The target is riboflavin kinase from Bacillaceae.

Target sequence: MTNEQDIQLLHNEQVIRGEVVHGMKAGRKLGFPTANLDQSPGELENGVYGVYVRVNDQIHEGVMNIGVKPTFGSEFKRMIEVHLLEYTGDLYGKVIDCEFVFKIRDERRFPSFEFLTRQIKEDVQYANEAFHYISVQKGSEHQAQRVS

Starting binder sequence: MGIMTAEAVEELREKLKEKGVNTDLSESEMNIIYYAIYDIYDELGLSEEEAEEAIAELLKGKSVEEIRELIRKYME

Backbone model:
């Protein structure tokens, strides 16, 4: 990720707030536990997003998935899952605010465990690089006004 | 995390059926079994085949109703 044209930045400072409830254990071995939000996605578009997450008055970088998940019986439900990139605390029961920053990709179905695992790693890598680029861009804007 | 393709779910259904599992289950229920297999694969570092075999042994010989009860317990 080498320039801002590769990052699909989102406008409108959109924020979604919810309480963290129990989620499925999948993905824990990858070192990125996920938190389910007790909040309906509503009209938000399904997809994977980079988000800023406020937890206890601190801001963290995260990855949010809005998509369908299986439920008991024959139905699927749209749900919101959030993973914090550098956070090691327990989020269960906390209320968090998630601000949308950029879109990583559309929702996709997976043909195998290997594709699923690879996609999760790619999403995290993309998010880390995108957040780094955004951080550098903010610093460069200040320095560019002084140097250029 | 997303859901599996219909093809992947049906491939799992056939594999479990060959191992003696009653697979008269919805696509949603099959996806939950798929997630349970993924948990074992991911948590224990098993191959996909080994994880599938472990779940198949758990489900083998059970009625659809018994399998649905296990799914419910897995989901909490």
């Amino acid at each position: 990720m080498t320039n801002e044209q590769d990052i699909q930045l989102l406008h409108n400072e959109q924020v979604i707030r919810g309480e963290v409830v129990h989620g499925m254990k999948a993905g824990r071995k990858l070192g990125f536990p996920t938190a389910n939000l007790d909040q309906s996605p509503g009209e938000l578009e399904n997809g994977v997003y980079g988000v800023y997450v406020r937890v206890n008055d601190q801001i963290h970088e995260g990855v949010m998935n809005i998509g369908v998940k299986p439920t008991f019986g024959s139905e699927f439900k749209r749900m919101i899952e959030v993973h914090l990139l550098e956070y090691t605390g327990d989020l269960y029961g906390k209320v968090i605010d998630c601000e949308f920053v950029f879109k990583i990709r559309d929702e996709r179905r997976f043909p195998s465990f290997e594709f699923l695992t690879r996609q999760i790693k790619e999403d995290v890598q993309y998010a880390n690089e995108a957040f780094h680029y955004i951080s550098v861009q903010k610093g460069s804007e200040h320095q560019a006004q002084r140097v250029s | 995390m997303g859901i599996m393709t219909a093809e992947a779910v049906e491939e799992l259904r056939e594999k479990l059926k060959e191992k003696g599992v009653n697979t008269d289950l919805s696509e949603s229920e099959m996806n939950i079994i798929y997630y349970a297999i993924y948990d074992i694969y991911d948590e224990l570092g098993l191959s996909e085949e080994e994880a599938e075999e472990a779940i198949a042994e758990l489900l083998k010989g059970k009625s659809v109703e018994e399998i649905r009860e296990l799914i419910r317990k897995y989901m909490e």

All structures and binding outcomes here are computed predictions, and none has been tested by experiment.

## Variant 1: Glu76Asp

Shortening the binder's last residue with Glu76Asp leaves predicted binding about the same. The glutamate only grazes target His22, and the aspartate only grazes target Lys25, so neither acid appears to contribute much. The starting design remains the parent sequence, the best design so far and the basis for the next variant.

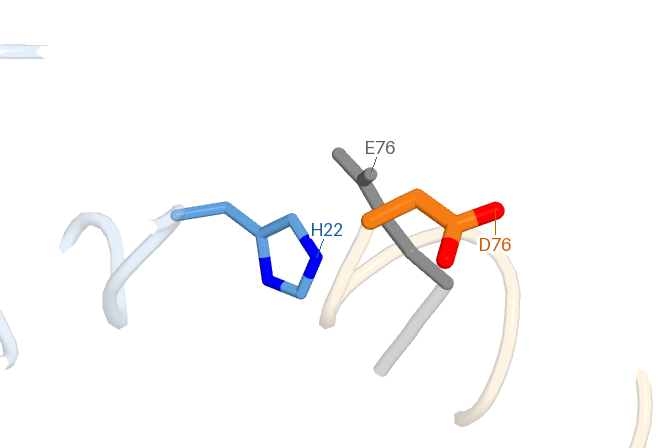
Glu76Asp near target His22, with the old side chain in gray, the new one in orange and target residues in blue. In every panel, a dashed line is a polar contact in that particular model; the description keeps to bonds found in a majority of the models.

## Variant 2: Ile3Glu and Asp42Asn

Together, Ile3Glu and Asp42Asn are expected to reduce affinity sharply. In the parent sequence, Ile3 of the N-terminal loop rests against target Val68, Phe76 and Arg109, while Asp42 in helix 2 hydrogen bonds to the backbone of target Lys29. The variant cannot be placed reliably on the target. Putting a charge among largely nonpolar contacts is a plausible cause, although the substitutions cannot be judged separately.

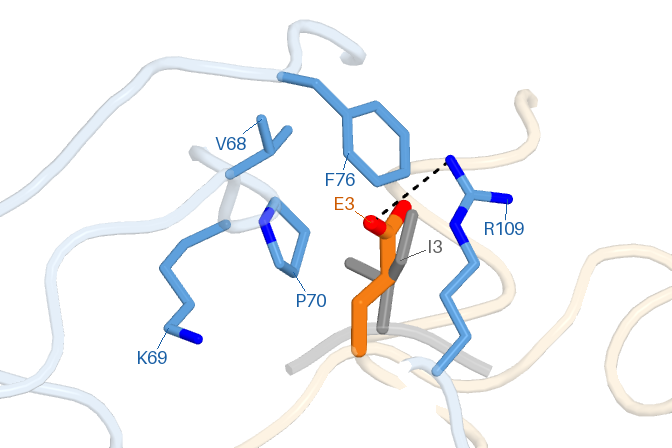
Ile3Glu with target Val68, Phe76 and Arg109.

## Variant 3: Asn31Trp

Asn31Trp, in helix 2, comes out behind in the prediction. The asparagine touches target Pro70, and the much larger tryptophan also reaches target Phe76 and Arg109. Meanwhile, binder Ile3 loses contact with target Val68 and Phe76. The indole ring may therefore gain its contacts by displacing a residue that already fits there.

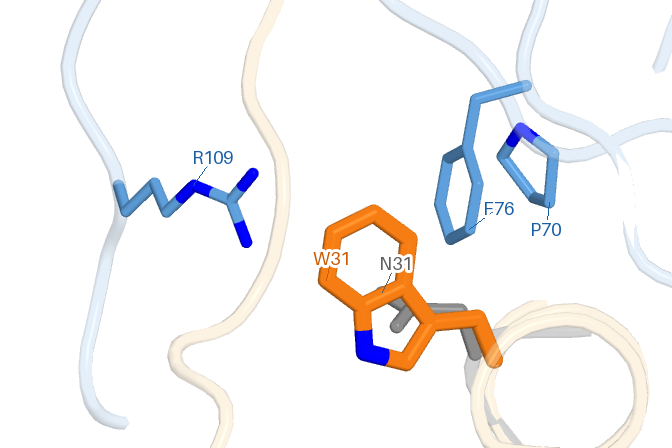
Asn31Trp beside target Pro70, Phe76 and Arg109.

## Variant 4: Gly2Ile and Ile32Tyr

The variant carrying Gly2Ile and Ile32Tyr is expected to be a far weaker binder. Originally, binder Gly2 only brushes target Asn65, Arg108 and Phe110, and Ile32 in helix 2 lies against target Pro70. Both substitutions add bulk, and replacing glycine also restricts the backbone. Either could disturb the fit, but no dependable complex emerges to show which.

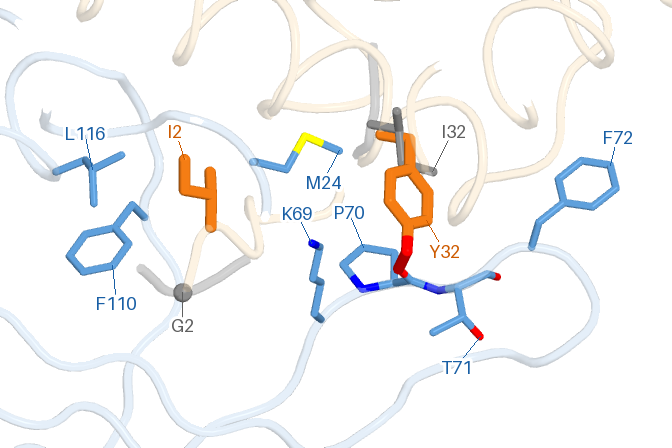
Ile32Tyr and Gly2Ile amid target residues including Pro70, Thr71 and Phe110.

## Variant 5: Glu27Arg

Predicted binding is much weaker with Glu27Arg. This helix 2 glutamate leans on target Phe76 and forms a salt bridge with target Arg109. The variant's binding geometry is uncertain, but reversing the charge would replace that attraction with repulsion between arginines, which probably contributes to the loss.

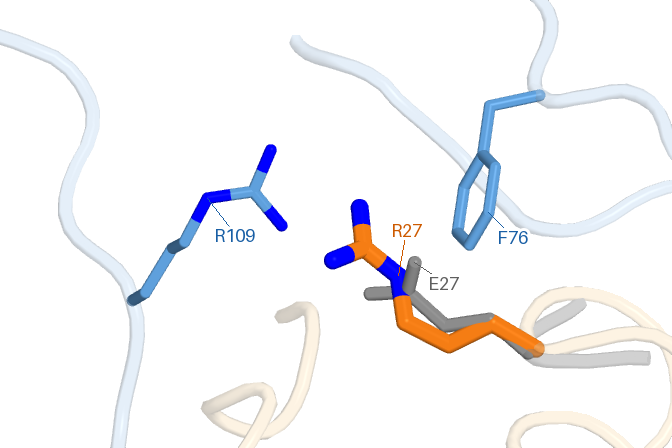
Glu27Arg with target Phe76 and Arg109.

## Variant 6: Ile3Gly

Removing a side chain with Ile3Gly is expected to hurt binding. Besides its packing against target Val68, Phe76 and Arg109, binder Ile3 makes a backbone-to-backbone hydrogen bond with target Phe110. Glycine could keep that bond in principle, but it offers little nonpolar surface and loosens the loop. The side chain thus seems to matter, although the variant has no trustworthy modelled position.

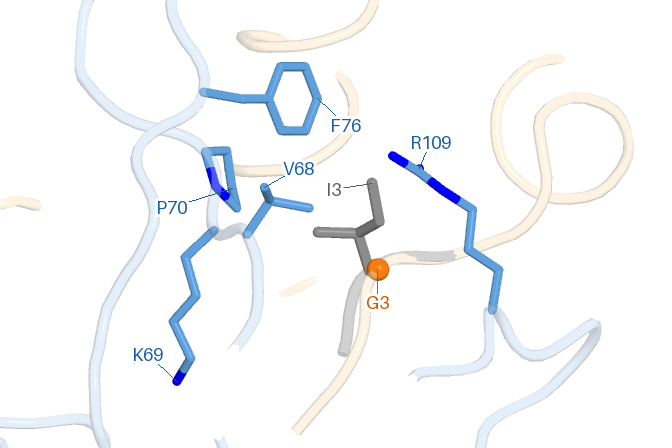
Ile3Gly with target Val68, Pro70, Phe76 and Arg109.

## Variant 7: Tyr38Phe and Glu48Gln

The combination of Tyr38Phe and Glu48Gln comes out ahead in the prediction and becomes the parent sequence. In helix 2, Phe38 keeps the ring's contacts with target Ala26, Phe113 and Leu116 while giving up the hydrogen bond to target Thr117. In helix 3, Gln48 touches target Phe113 just as the glutamate does. Shedding a hydroxyl and a charge may suit this hydrophobic patch, though neither substitution can take the credit alone.

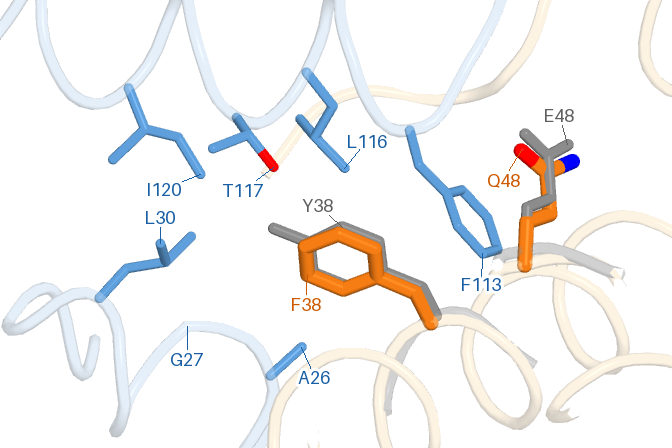
Tyr38Phe and Glu48Gln with target Ala26, Phe113, Leu116 and Thr117.

## Variant 8: Met4Asp and Phe38Ile

Met4Asp with Phe38Ile is expected to reduce affinity greatly. In the parent sequence, Met4 lies against target Phe110 and Ser112, and Phe38 spans target Ala26, Phe113 and Leu116. One substitution brings a charge next to an aromatic ring, and the other trades a ring for a shorter, branched group. Both could erode hydrophobic packing, but the new contacts cannot be modelled with confidence.

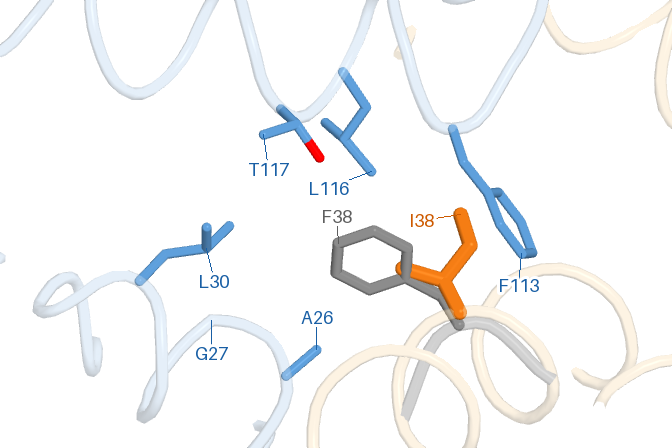
Phe38Ile, with the variant overlaid on the earlier design's pose, near target Ala26, Phe113 and Leu116.

## Variant 9: Ile37Val and Tyr74Leu

With Ile37Val and Tyr74Leu, predicted binding is weaker. Binder residue 37, in helix 2, touches target Phe113 before and after, while residue 74, in helix 4, has no persistent contact with the target in either form. The contacts do not explain this result.

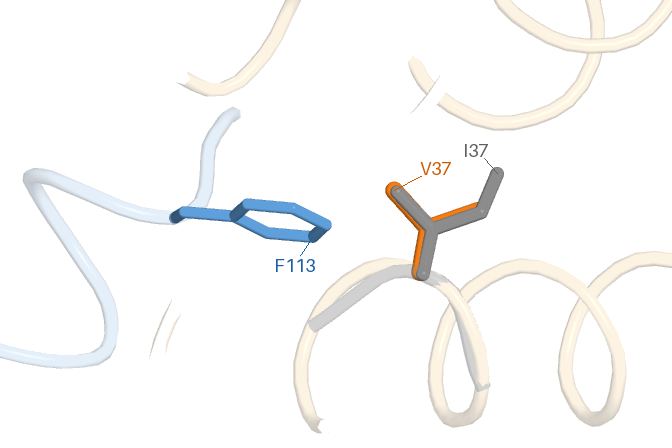
Ile37Val next to target Phe113.

## Variant 10: Glu29His

Glu29His, early in helix 2, comes out about level in the prediction and is not carried forward here. The glutamate touches target Gly73, whereas the histidine rests on target Phe72 and hydrogen bonds to its backbone. Nearby, binder Ser26 switches its hydrogen bond from the backbone of target Gly73 to target Ser74. In this parent sequence, the exchange appears to be an even one.

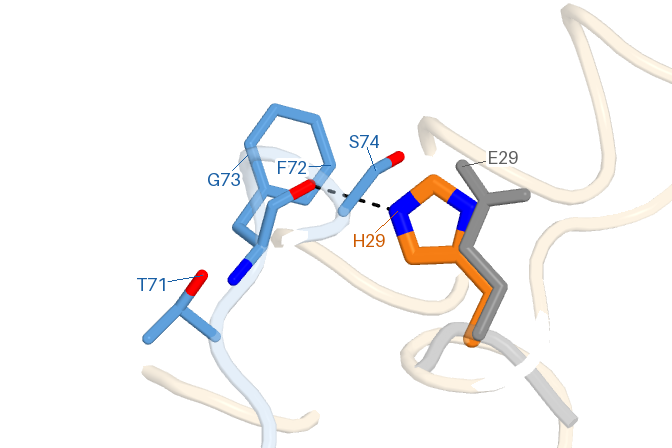
Glu29His beside target Thr71, Phe72, Gly73 and Ser74.

## Variant 11: Met4Tyr

The Met4Tyr variant is expected to be a weaker binder. Tyrosine keeps the methionine's contact with target Phe110 but exchanges target Ser112 for Phe113, and binder Ile3 picks up target Lys69. These contacts offer no clear reason for the decline. One possibility is that the polar hydroxyl is poorly accommodated among the target's nonpolar rings.

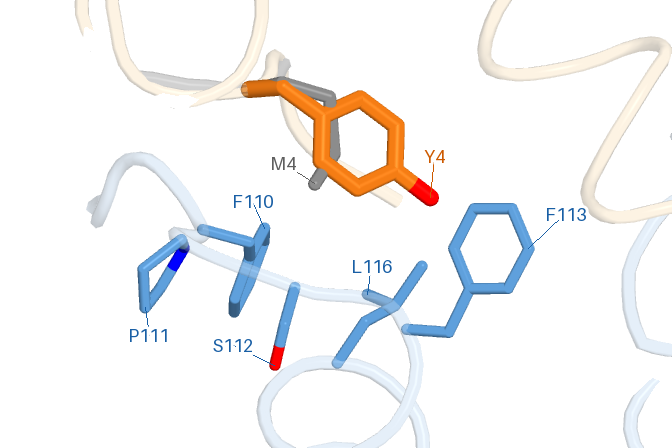
Met4Tyr with target Phe110, Ser112 and Phe113.

## Variant 12: Phe38Val

Phe38Val is expected to reduce affinity. Valine still touches target Phe113 but no longer reaches target Ala26 or Leu116. Binder Tyr34 gains a hydrogen bond to the backbone of target Phe113, and binder Asp39 meets target Lys25, yet these apparently fail to compensate. Position 38 seems to need the reach of a ring, which also fits the result of variant 8.

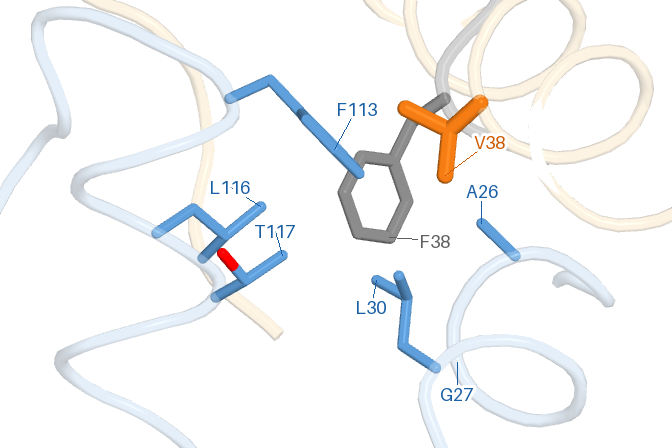
Phe38Val with target Ala26, Phe113 and Leu116.

## Variant 13: Met4Phe and Ile37Ala

Pairing Met4Phe with Ile37Ala is expected to enhance affinity, and both enter the parent sequence. Binder Phe4 retains target Phe110 and Ser112 and adds Phe113 and Leu116, while the small Ala37 still touches target Phe113. Binder Gln48 gains a hydrogen bond to the backbone of that same residue. Among other shifts, binder Glu27 loses its salt bridge to target Arg109, so the bridge itself appears dispensable.

A ring without a hydroxyl may fill this nonpolar site better than methionine or tyrosine, and alanine may make room for it. Neither substitution is tested alone, so their shares of the gain are unknown.

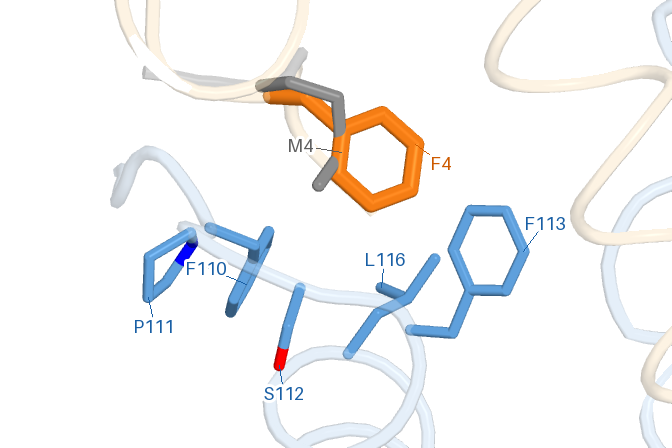
Met4Phe with target Phe110, Ser112, Phe113 and Leu116.

## Variant 14: Ile3Leu and Gln48Glu

Ile3Leu plus the reversion Gln48Glu comes out behind in the prediction. Binder Leu3 keeps the isoleucine's contacts and adds target Val68 and Pro70, but binder Tyr35 loses its own contact with that proline. Glu48 stays against target Phe113 without the hydrogen bond to its backbone, and binder Glu27 regains its salt bridge. The cost could lie in leucine's different branching or in replacing an amide, which can donate a hydrogen bond, with a carboxylate, which cannot.

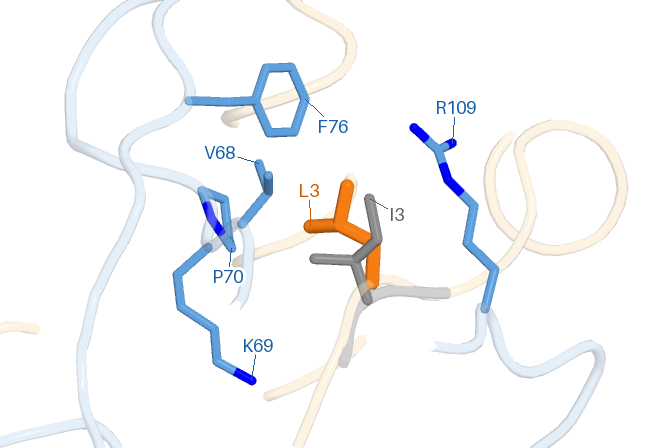
Ile3Leu with target Val68, Lys69, Pro70, Phe76 and Arg109.

## Variant 15: Phe4Leu and Ser28Thr

Predicted binding is far weaker when Phe4Leu accompanies Ser28Thr. Binder Leu4 loses the ring's packing against target Phe110, Ser112, Phe113 and Leu116, making only a backbone hydrogen bond to target Arg109. In helix 2, Thr28 stays near target Ser74 and Phe76 but lacks the serine's hydrogen bonds to the backbone of target Thr71 and Glu75, perhaps because its extra methyl group crowds the loop. These conservative-looking substitutions disturb separate anchors, and either could dominate the loss.

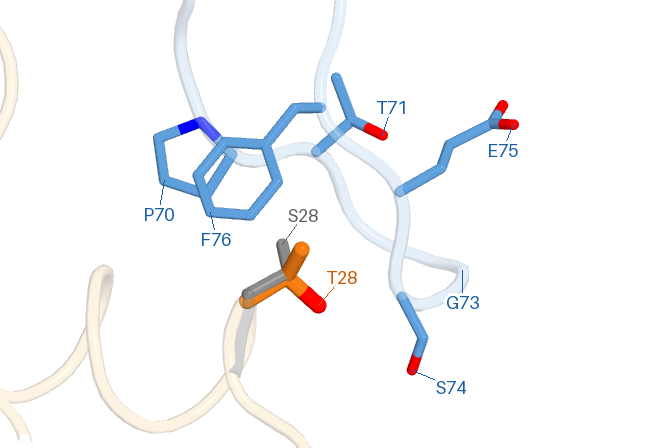
Ser28Thr with target Thr71, Ser74, Glu75 and Phe76.

## Variant 16: Tyr35Phe and Arg72Trp

Tyr35Phe and Arg72Trp together are expected neither to help nor to hurt, and the parent sequence stands. In helix 2, Tyr35 contacts target Met24, Ala26 and Pro70, whereas Phe35 merely skims target Leu116. In helix 4, arginine and tryptophan both lie against target Phe72. These positions may be tolerant, or opposing effects may cancel.

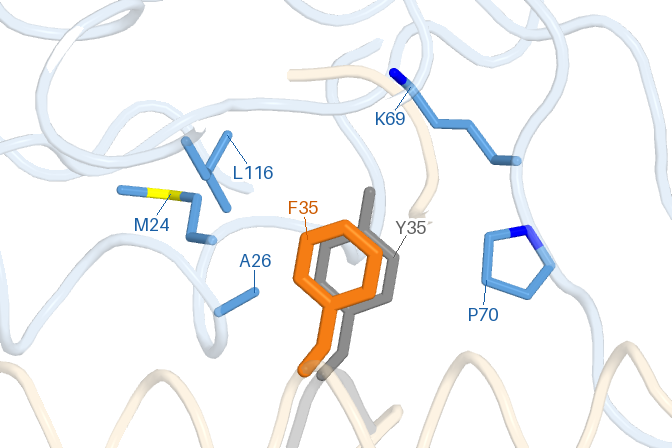
Tyr35Phe with target Met24, Ala26, Pro70 and Leu116.

## Variant 17: Ile32Val and Phe38Tyr

Combining Ile32Val with the reversion Phe38Tyr is expected to hurt binding. The shorter Val32 keeps target Pro70 but loses target Thr71. Tyr38 recovers the hydrogen bond to target Thr117 but loses target Ala26, and binder Asp39 and Asp42 lose hydrogen bonds to the target backbone. As in variant 7, the hydroxyl may be worth less than the packing it disturbs, although a second substitution again clouds the comparison.

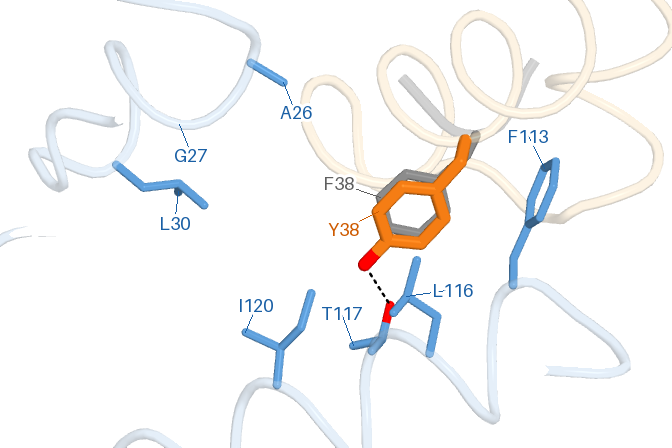
Phe38Tyr with target Ala26, Phe113, Leu116 and Thr117.

## Variant 18: Met1Phe

Met1Phe leaves predicted affinity essentially unchanged and is not retained. Binder Met1 touches target Ile120 and hydrogen bonds through its backbone to target Glu81. Phe1 settles elsewhere, against target Phe32, Thr34, Val48, Val63, Met64 and Asn65, with a backbone hydrogen bond to target Arg105. This broader packing may be offset by losses, since binder Tyr35 leaves target Pro70 and binder Ile71 leaves target Phe72.

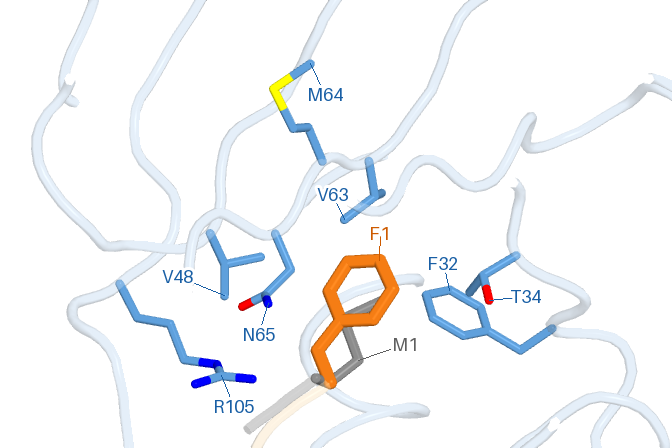
Met1Phe among target residues including Phe32, Val48, Val63 and Arg105.

## Variant 19: Glu29His

Made in the parent sequence that now carries Phe4 and Ala37, Glu29His comes out ahead in the prediction and is kept. As in variant 10, histidine rests on target Phe72 and hydrogen bonds to its backbone, and binder Ser26 turns to target Ser74. This time binder Met75 also gains target Thr71 and Phe72, which binder Ile32 and Arg68 respectively give up. Because the histidine's own contacts are the same in both variants, its value seems to depend on the surrounding interface.

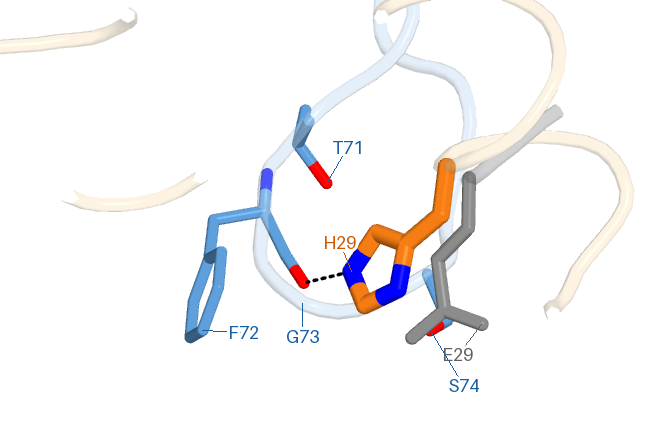
Glu29His with target Thr71, Phe72, Gly73 and Ser74.

## What the target wants from a binder

Variant 19 is the best design overall, carrying Met4Phe, Glu29His, Ile37Ala, Tyr38Phe and Glu48Gln. Its interface is modelled with confidence, and it is expected to be a far stronger binder than the starting design.

Final binder sequence: MGIFTAEAVEELREKLKEKGVNTDLSESHMNIIYYAAFDIYDELGLSQEEAEEAIAELLKGKSVEEIRELIRKYME

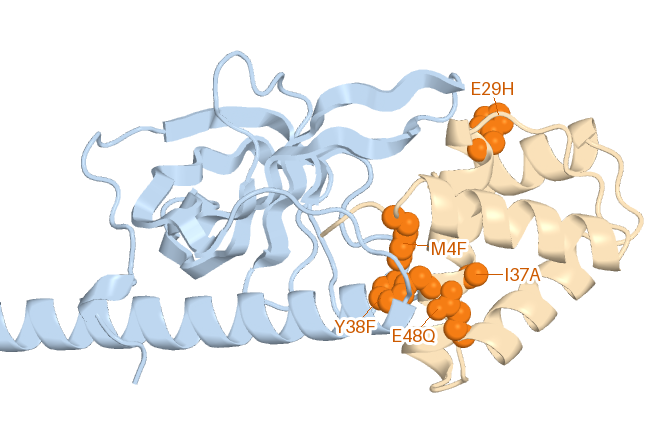
The whole final complex, with the target in pale blue, the binder in pale orange and the side chains that differ from the start as orange spheres.

The predictions favor nonpolar cover for target Phe110, Phe113 and Leu116. The best arrangement has phenylalanine at binder positions 4 and 38, a small alanine at 37 and a neutral glutamine at 48, although the gains behind these choices come from paired substitutions. They also favor isoleucine at binder position 3, which packs against target Val68, Phe76 and Arg109 while the backbone of binder residues 3 and 5 pairs with target Phe110.

Along target Pro70 to Phe76, the predictions favor a close fit with hydrogen bonds to the target backbone. The binder supplies these through serine at 28 and, in the final context, histidine at 29, with asparagine at 31 and isoleucine at 32 against target Pro70.

The clearest binder substitutions to avoid, each predicted to weaken binding on its own, are glycine at 3, tyrosine at 4, arginine at 27, tryptophan at 31 and valine at 38. Paired substitutions also suggest caution with acids at 3 or 4, leucine at 4 and threonine at 28.